Target, a tRNA-guanine(15) transglycosylase-like domain-containing protein from Methanobacteriaceae: MKNIKKIKSKNNNNKISWRQKSMIKIKSHDGPARLGQLDDTITPTVIDYKSVKKAECVKMPYKIQEEIAEEYVKQTIELAKNEENKDKYAVIQGAQYTDLRVKCAKELEKDGYTKLIFANSDELLRNPKELLDIIIACRENLNATTALYFPFAPTQMLAILTYIGIDIFDNSRAIYESQNNNLMTTTNVYPYENYRIAEDILEENINQLNFAIKEIQENIKNKTLRNLTEQKAATSPEAMTLHRLLDKNHGDYLLKYTQLY

Starting binder, a 120-residue nanobody (VHH): QVQLVESGGALVQPGGSLRLSCAASGRTSSLGSTRWYRQAPGKEREWVAYISRDGDFKLYEDSVKGRFTISRDDARNTVYLQMNSLKPEDTAVYYCAARDRKSTDNDYYWGQGTQVTVSS

Predicted structure:
Amino acid sequence: MKNIKKIKSKNNNNKISWRQKSMIKIKSHDGPARLGQLDDTITPTVIDYKSVKKAECVKMPYKIQEEIAEEYVKQTIELAKNEENKDKYAVIQGAQYTDLRVKCAKELEKDGYTKLIFANSDELLRNPKELLDIIIACRENLNATTALYFPFAPTQMLAILTYIGIDIFDNSRAIYESQNNNLMTTTNVYPYENYRIAEDILEENINQLNFAIKEIQENIKNKTLRNLTEQKAATSPEAMTLHRLLDKNHGDYLLKYTQLY
Amino acid sequence: QVQLVESGGALVQPGGSLRLSCAASGRTSSLGSTRWYRQAPGKEREWVAYISRDGDFKLYEDSVKGRFTISRDDARNTVYLQMNSLKPEDTAVYYCAARDRKSTDNDYYWGQGTQVTVSS
């Protein structure tokens, strides 16, 4: 409070004001999916994973005993509370436990963070029931203006992850797949024995990732994102499994955000 | 292992209150986070409320938020569900379920349930 009053009483170079925190300004949505703006960037978006500044957390394995996960979540919340710069990303820890993930996310948001990262994202991709349960429960328990960041997602998963409320992705999977000589298209990841399409597989995989995110943004605008998720699932067993589980277990979540008026 | 027994279910008029109890016995040192579910006739079992092992974090399903309160008393190894402003829609068998805090599994120990009936 004193800092705000000092800012108001000072001259034209009063840059000593409070730090502005980046929050998603929601422009429109298609079911739970949102088209928004975070600073100068339209969301959903892809960021450079190397540029992410994170509050300190206590890392934990995806599979761990509940009592240990609970303790590490408490320590993560305490470390994040001590961080002065609340414009950093904060990490949603909690291993496989949906309720601990929600506790972590809510306490981080209560402490002033507006950009949250899902820890263990690769393991979540391999555990589709928990992936959906965790993301949806967090989205339902956080303010709509809090950004959710899912690292390491392959392109075939972007549409369905956006559909359930993810706002931010990164380039880390594109980099990983390029190092393993895999072509990452907008619909799937393929082993590539012949690189005649491009001299730089990384550049191609990044271009494909950027096209995928742009396609998603347009389908949110057009209220056709659900159709896009079905198209991406047609050639991806992993995306199809998520799509089936989403409809089976989270129909109420999808209906809550259906705006047919 | 851990055994859970629910009690406190009754017939009550709309607008009334009940307190359900979930008493734990056996290997209670492994008792973790605890939750209440309910199942109305012909419906799937649905989650109602959650309390963390240390009791400092609670969650509620939207339809009961503000009316139901979950709590725990570790000295008695008991978890409670205080249900206020009861509606006919709250009629169900109520089950408590607890996690083994020392396991990596997502499985629950379940009680046998207690019947709550809300009718005039």

The target site combined an acidic helical stretch (E66, E67, E70) followed by K74, a second helix bearing D99, V102 and K103, and loop residues K63 to Q65, Q96 and Y97. Numbering is sequential along each chain and follows no antibody scheme. All structures and binding effects were computed, and none was measured. Each variant was compared with the reference, the best design up to that point.

## Variant 1: D54S

Binder D54, in CDR2, formed a salt bridge with target K74 but lay close to the negative charge of E70. Introduced into the starting binder, D54S was a predicted improvement for binding and entered the reference.

Serine hydrogen-bonded to both target residues, and binder S52 and R53 gained hydrogen bonds to E70. Binder D56 lost its salt bridge to target K103, and F57 its packing against V102 and K106. Exchanging charge repulsion for hydrogen bonds probably outweighed these losses.

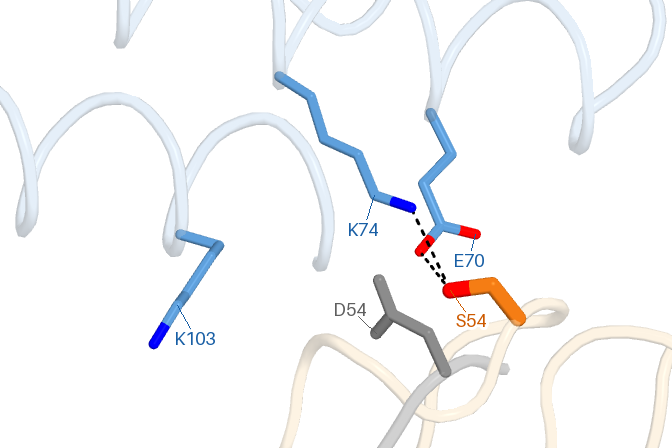
D54S beside target E70, K74 and K103, with the old side chain gray, the new one orange and target residues blue. Throughout, dashed lines are the polar contacts of just the one model drawn; the text follows the consensus of the predictions, so the two can differ.

## Variant 2: S33R, D56Q, R99M, Y108S

Binder S33 (CDR1) and Y108 (CDR3) hydrogen-bonded to target E66 and D99, respectively. Binder D56 (CDR2) paired with target K74, and binder R99 (CDR3) with E66 while resting against Y97. The binder was changed at all four positions, and severe impairment of predicted binding followed.

No reliable pose emerged. The removal of two salt bridges was a plausible cause, although the replacements could not be judged separately.

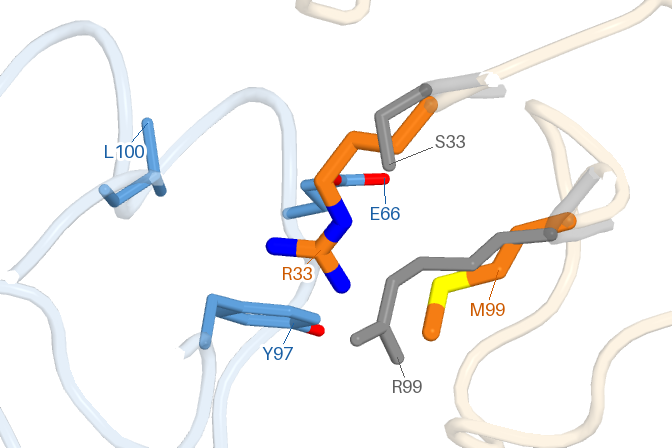
S33R and R99M laid onto the reference pose, with target E66, Y97 and L100.

## Variant 3: Y50D

In CDR2, binder Y50 lay against target D99. The Y50D variant lost much of its predicted affinity. It could not be placed with confidence, perhaps because aspartate removed the aromatic packing and brought a negative charge toward an acidic partner.

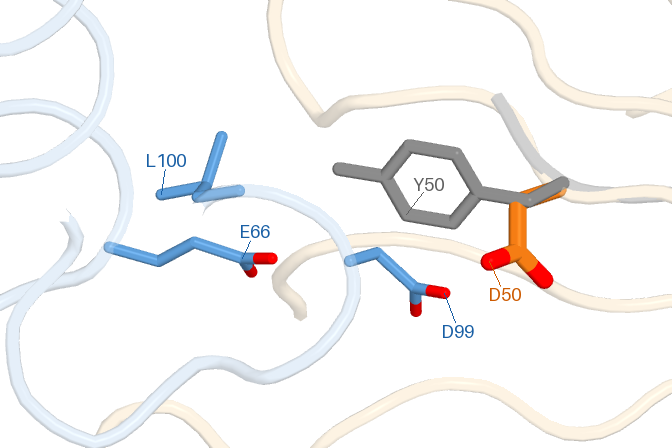
Y50D laid onto the reference pose, with target E66, D99 and L100.

## Variant 4: S54N

Binder S54 hydrogen-bonded to target E70 and K74. Were the binder to take on S54N, the calculations indicated, the result would be a large loss of binding. The binding geometry was uncertain. Asparagine is also neutral and polar, so the size or hydrogen-bond geometry of serine probably mattered.

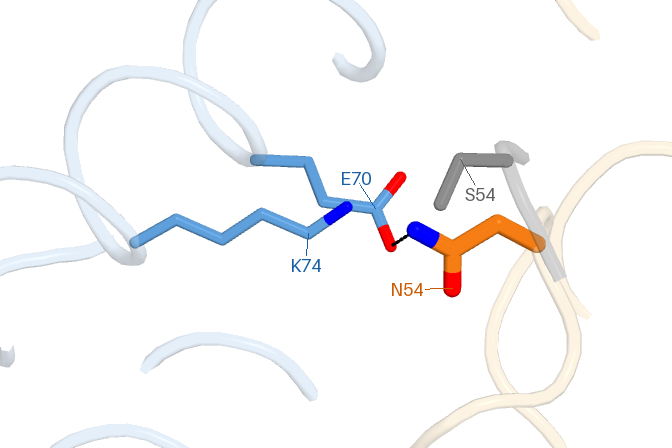
S54N with target E70 and K74.

## Variant 5: K102F

Binder K102, in CDR3, only grazed target Q65. For K102F, predicted binding improved, and the replacement was carried forward. Phenylalanine made equally little contact with Q65, so the contacts did not explain the gain.

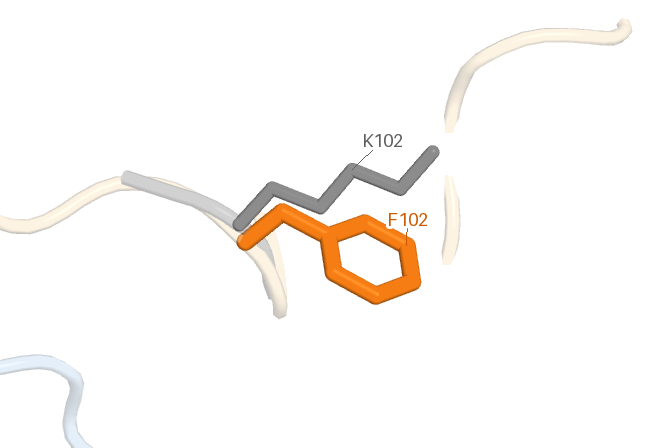
K102F, with no target residue close enough to be drawn.

## Variant 6: R35H, D56Y, R101H, F102Y

Binder R35 (CDR1), D56 and R101 (CDR3) formed salt bridges with target D99, K74 and E67, respectively, while binder F102 skimmed Q65. Introduced together, the four replacements were a major setback for predicted binding.

All three salt bridges disappeared. Binder H35 hydrogen-bonded to target D99, Y56 and H101 packed against K74 and E67, and Y102 remained peripheral. Binder S54 also lost its hydrogen bond to target K74. Largely neutral contacts appeared to be poor substitutes for charge pairs, though no single replacement was isolated.

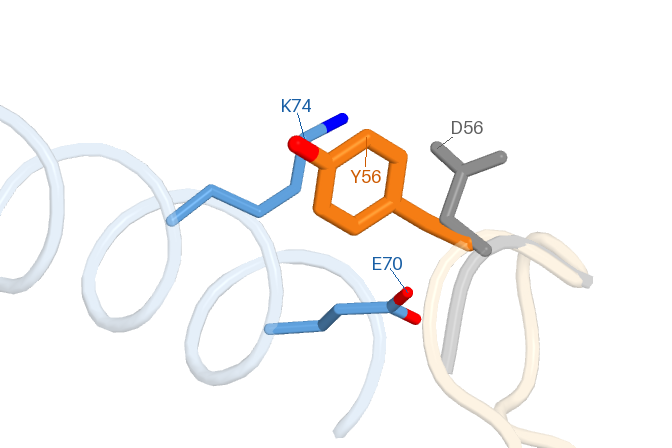
D56Y with target E70 and K74.

## Variant 7: Y50R, S54M, L59E, T104E

In CDR2, binder Y50 contacted target D99, S54 bonded to E70 and K74, and L59 rested on V102. Binder T104 (CDR3) lay against target I64 and Q65, with a backbone hydrogen bond to Q96. Changing all four sharply impaired computed binding.

The complex had no dependable arrangement. Loss of the serine hydroxyl and the placement of charges at packing positions may both have contributed.

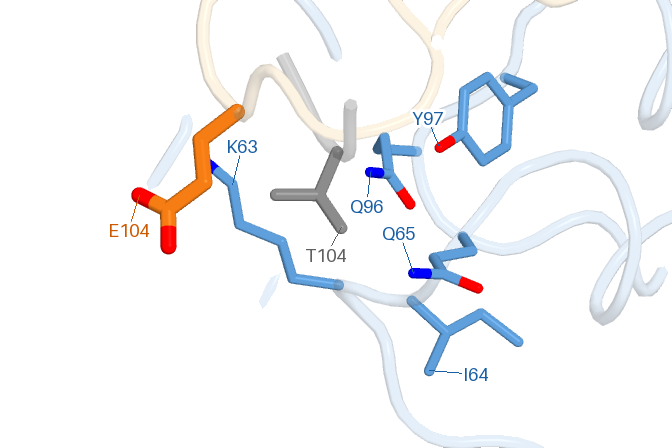
T104E laid onto the reference pose, with target K63, I64, Q65, Q96 and Y97.

## Variant 8: K58T

Binder K58, in CDR2, made only marginal contact with target K103. The K58T variant kept about the same predicted affinity and was not adopted. Threonine was similarly marginal, consistent with a minor role for this position, and new packing of binder L59 against target D99 brought no evident benefit.

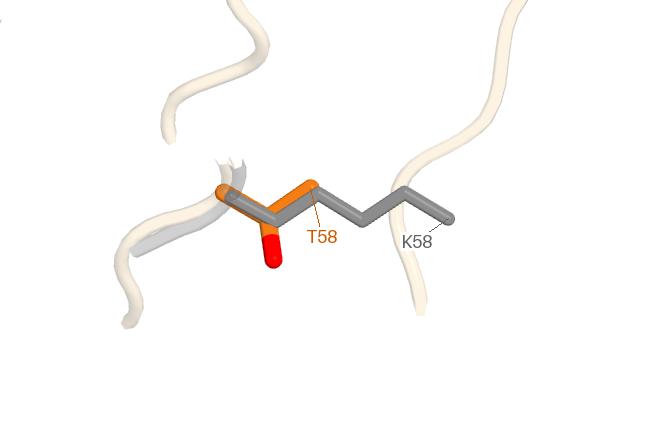
K58T, with no target residue near enough to be shown.

## Variant 9: R35N

Binder R35 formed a salt bridge with target D99. Were the binder to take on R35N, a large loss of binding would be expected. No trustworthy pose was obtained. Asparagine, shorter and uncharged, probably could not replace the pairing that arginine provided.

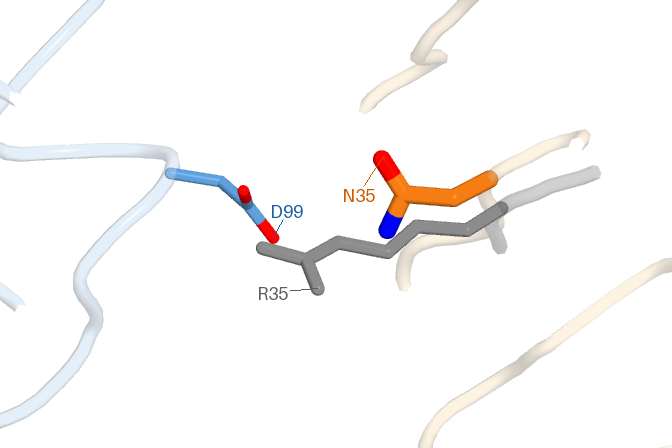
R35N with target D99.

## Variant 10: R99M

Binder R99 paired with target E66 and packed against Y97. With R99M alone, predicted binding worsened greatly.

Methionine kept the contact with Y97 but not the salt bridge, and binder N106 and Y108 lost their hydrogen bonds to target E130 and D99. Packing without the positive charge appeared insufficient, which could also account for part of the loss in variant 2.

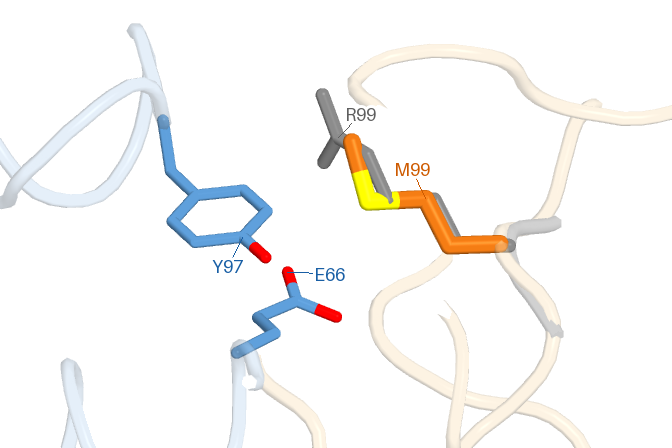
R99M with target E66 and Y97.

## Variant 11: R99W

The same binder arginine, in contact with target E66 and Y97, was replaced by tryptophan. Introduced into the reference, R99W was a severe setback for modelled binding. The pose was unresolved. Like methionine, tryptophan cannot form the salt bridge, and its bulk may have added to the difficulty.

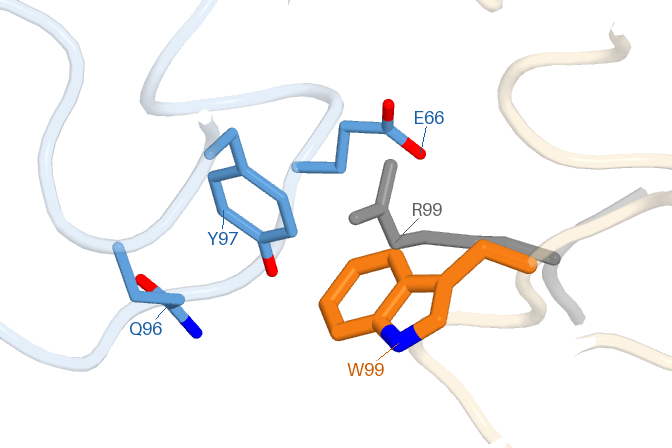
R99W laid onto the reference pose, with target E66, Q96 and Y97.

## Variant 12: R53P, S103T, T104V, Y108W

Binder R53 (CDR2) lay against target E67, with a backbone hydrogen bond to E70. In CDR3, binder S103 grazed target Y97, T104 contacted I64, Q65 and Q96, and Y108 hydrogen-bonded to D99. The binder was changed at these four positions, and what followed was a predicted enhancement of binding. All four replacements entered the reference.

Binder P53 packed against target E66 and E67, and V104 added target K63 to the contacts threonine had made. Binder T103 and W108 only brushed target Q65 and D99. Elsewhere, binder Y50 gained a hydrogen bond to target E66, S52 and L59 gained packing against E70 and D99, and S33 lost its backbone bond to E66. Broader packing was a likely contributor, but no one replacement could be credited.

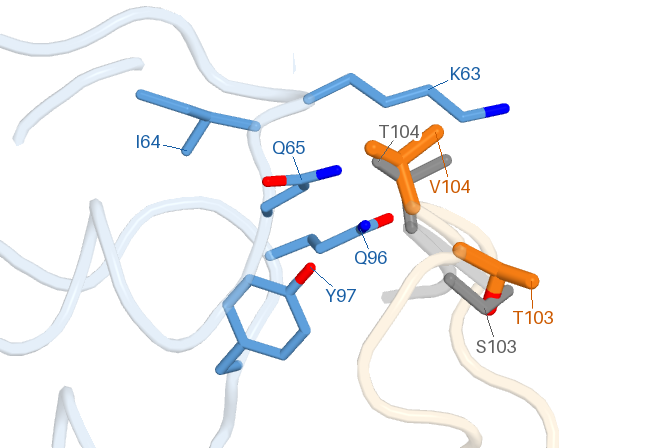
T104V and S103T with target K63, I64, Q65, Q96 and Y97.

## Variant 13: R35H, F57R, R101K, F102S

Binder R35 and R101 paired with target D99 and E67, and binder F102 now had a backbone hydrogen bond to Q65. Binder F57 (CDR2) nestled among target E70, V73, K74, L100 and K103. The variant lost predicted affinity by a wide margin.

Its placement was unreliable. Possible causes included weaker charge pairing at binder position 35 and an arginine at 57, within a partly hydrophobic patch bordered by lysines.

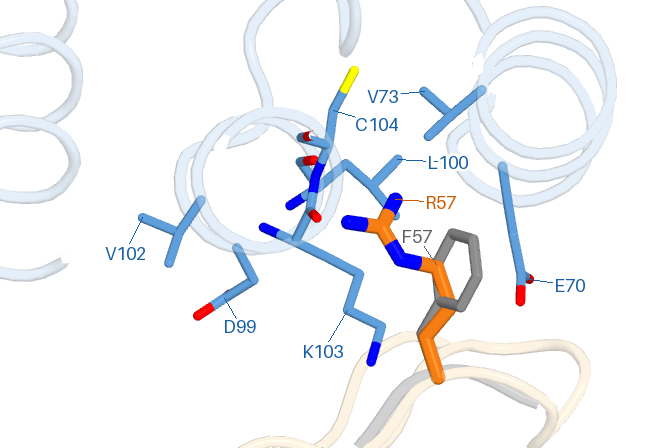
F57R laid onto the reference pose, with target residues including E70, V73, L100 and K103.

## Variant 14: W108F

Binder W108 scarcely reached target D99. Were the binder to take on W108F, the predicted result would be essentially no change in binding, so tryptophan stayed. Phenylalanine was also at the fringe of D99, suggesting that ring size mattered little here.

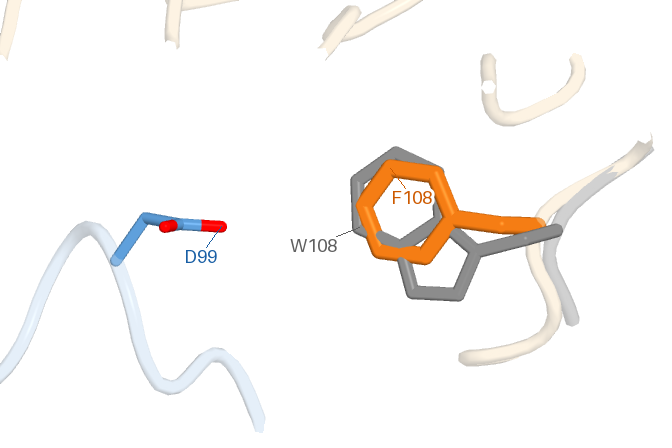
W108F with target D99.

## Variant 15: S33N, S52N, P53D, S54D

Binder S33 hydrogen-bonded to target E66, S52 to E70, and S54 to E70 and K74, while binder P53 lay against E66 and E67. With all four replaced, computed binding worsened markedly.

No convincing pose was found. Two added carboxylates facing the acidic helix probably caused repulsion, in line with variant 1, although the asparagines may also have contributed.

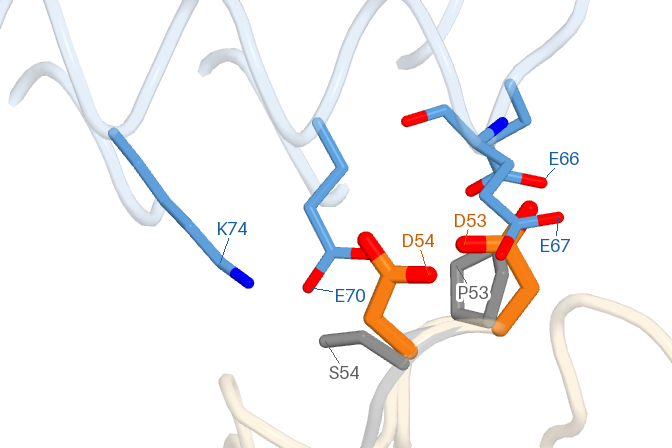
S54D and P53D laid onto the reference pose, with target E66, E67, E70 and K74.

## Variant 16: Y50M, P53N, L59N, V104L

Binder Y50 contacted target E66 and D99, P53 met E66 and E67, and L59 met D99 and V102. Binder V104 lay along target K63 to Q65, with a backbone bond to Q96. Introduced together, the replacements were a large setback for predicted binding.

The pose was too uncertain to assign contacts. Several packing surfaces had changed at once, leaving the cause open.

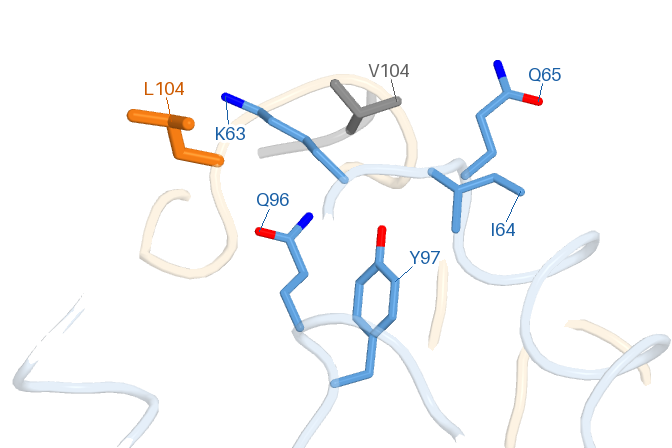
V104L laid onto the reference pose, with target K63, I64, Q65, Q96 and Y97.

## Final design and target preferences

The best design carried R53P, D54S, K102F, S103T, T104V and Y108W. It had a confidently modelled interface and was predicted to bind far better than the starting binder.

Final sequence: QVQLVESGGALVQPGGSLRLSCAASGRTSSLGSTRWYRQAPGKEREWVAYISPSGDFKLYEDSVKGRFTISRDDARNTVYLQMNSLKPEDTAVYYCAARDRFTVDNDWYWGQGTQVTVSS

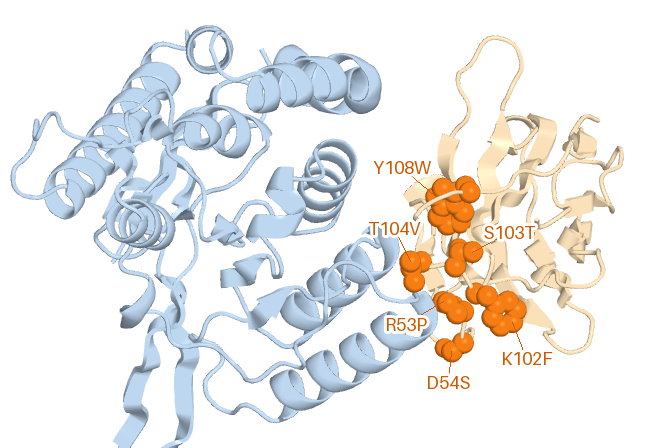
The whole final complex, with the target pale blue, the binder pale orange and side chains that differ from the start as orange spheres.

The predictions favored binder arginines at 35, 99 and 101, paired with target D99, E66 and E67, respectively. Single replacements supported the first two, whereas 101 was changed only in combination. Facing target E70 and K74, they favored a small, neutral hydrogen-bonding residue at binder position 54, where serine surpassed both aspartate and asparagine. Binder S33, S52 and D56 extended this polar network.

For packing, the predictions preferred tyrosine to aspartate at binder position 50. The favored design also placed binder F57 between the two target helices, P53 against the acidic stretch, L59 against D99 and V102, and V104 along the K63 to Q65 loop, though the evidence for these came from combined replacements. Phenylalanine was preferred to lysine at binder position 102 for no evident structural reason, while K58T and W108F were tolerated. The predictions argued against adding acidic side chains opposite the target's carboxylates, removing the charge of the paired arginines, or enlarging binder residue 54.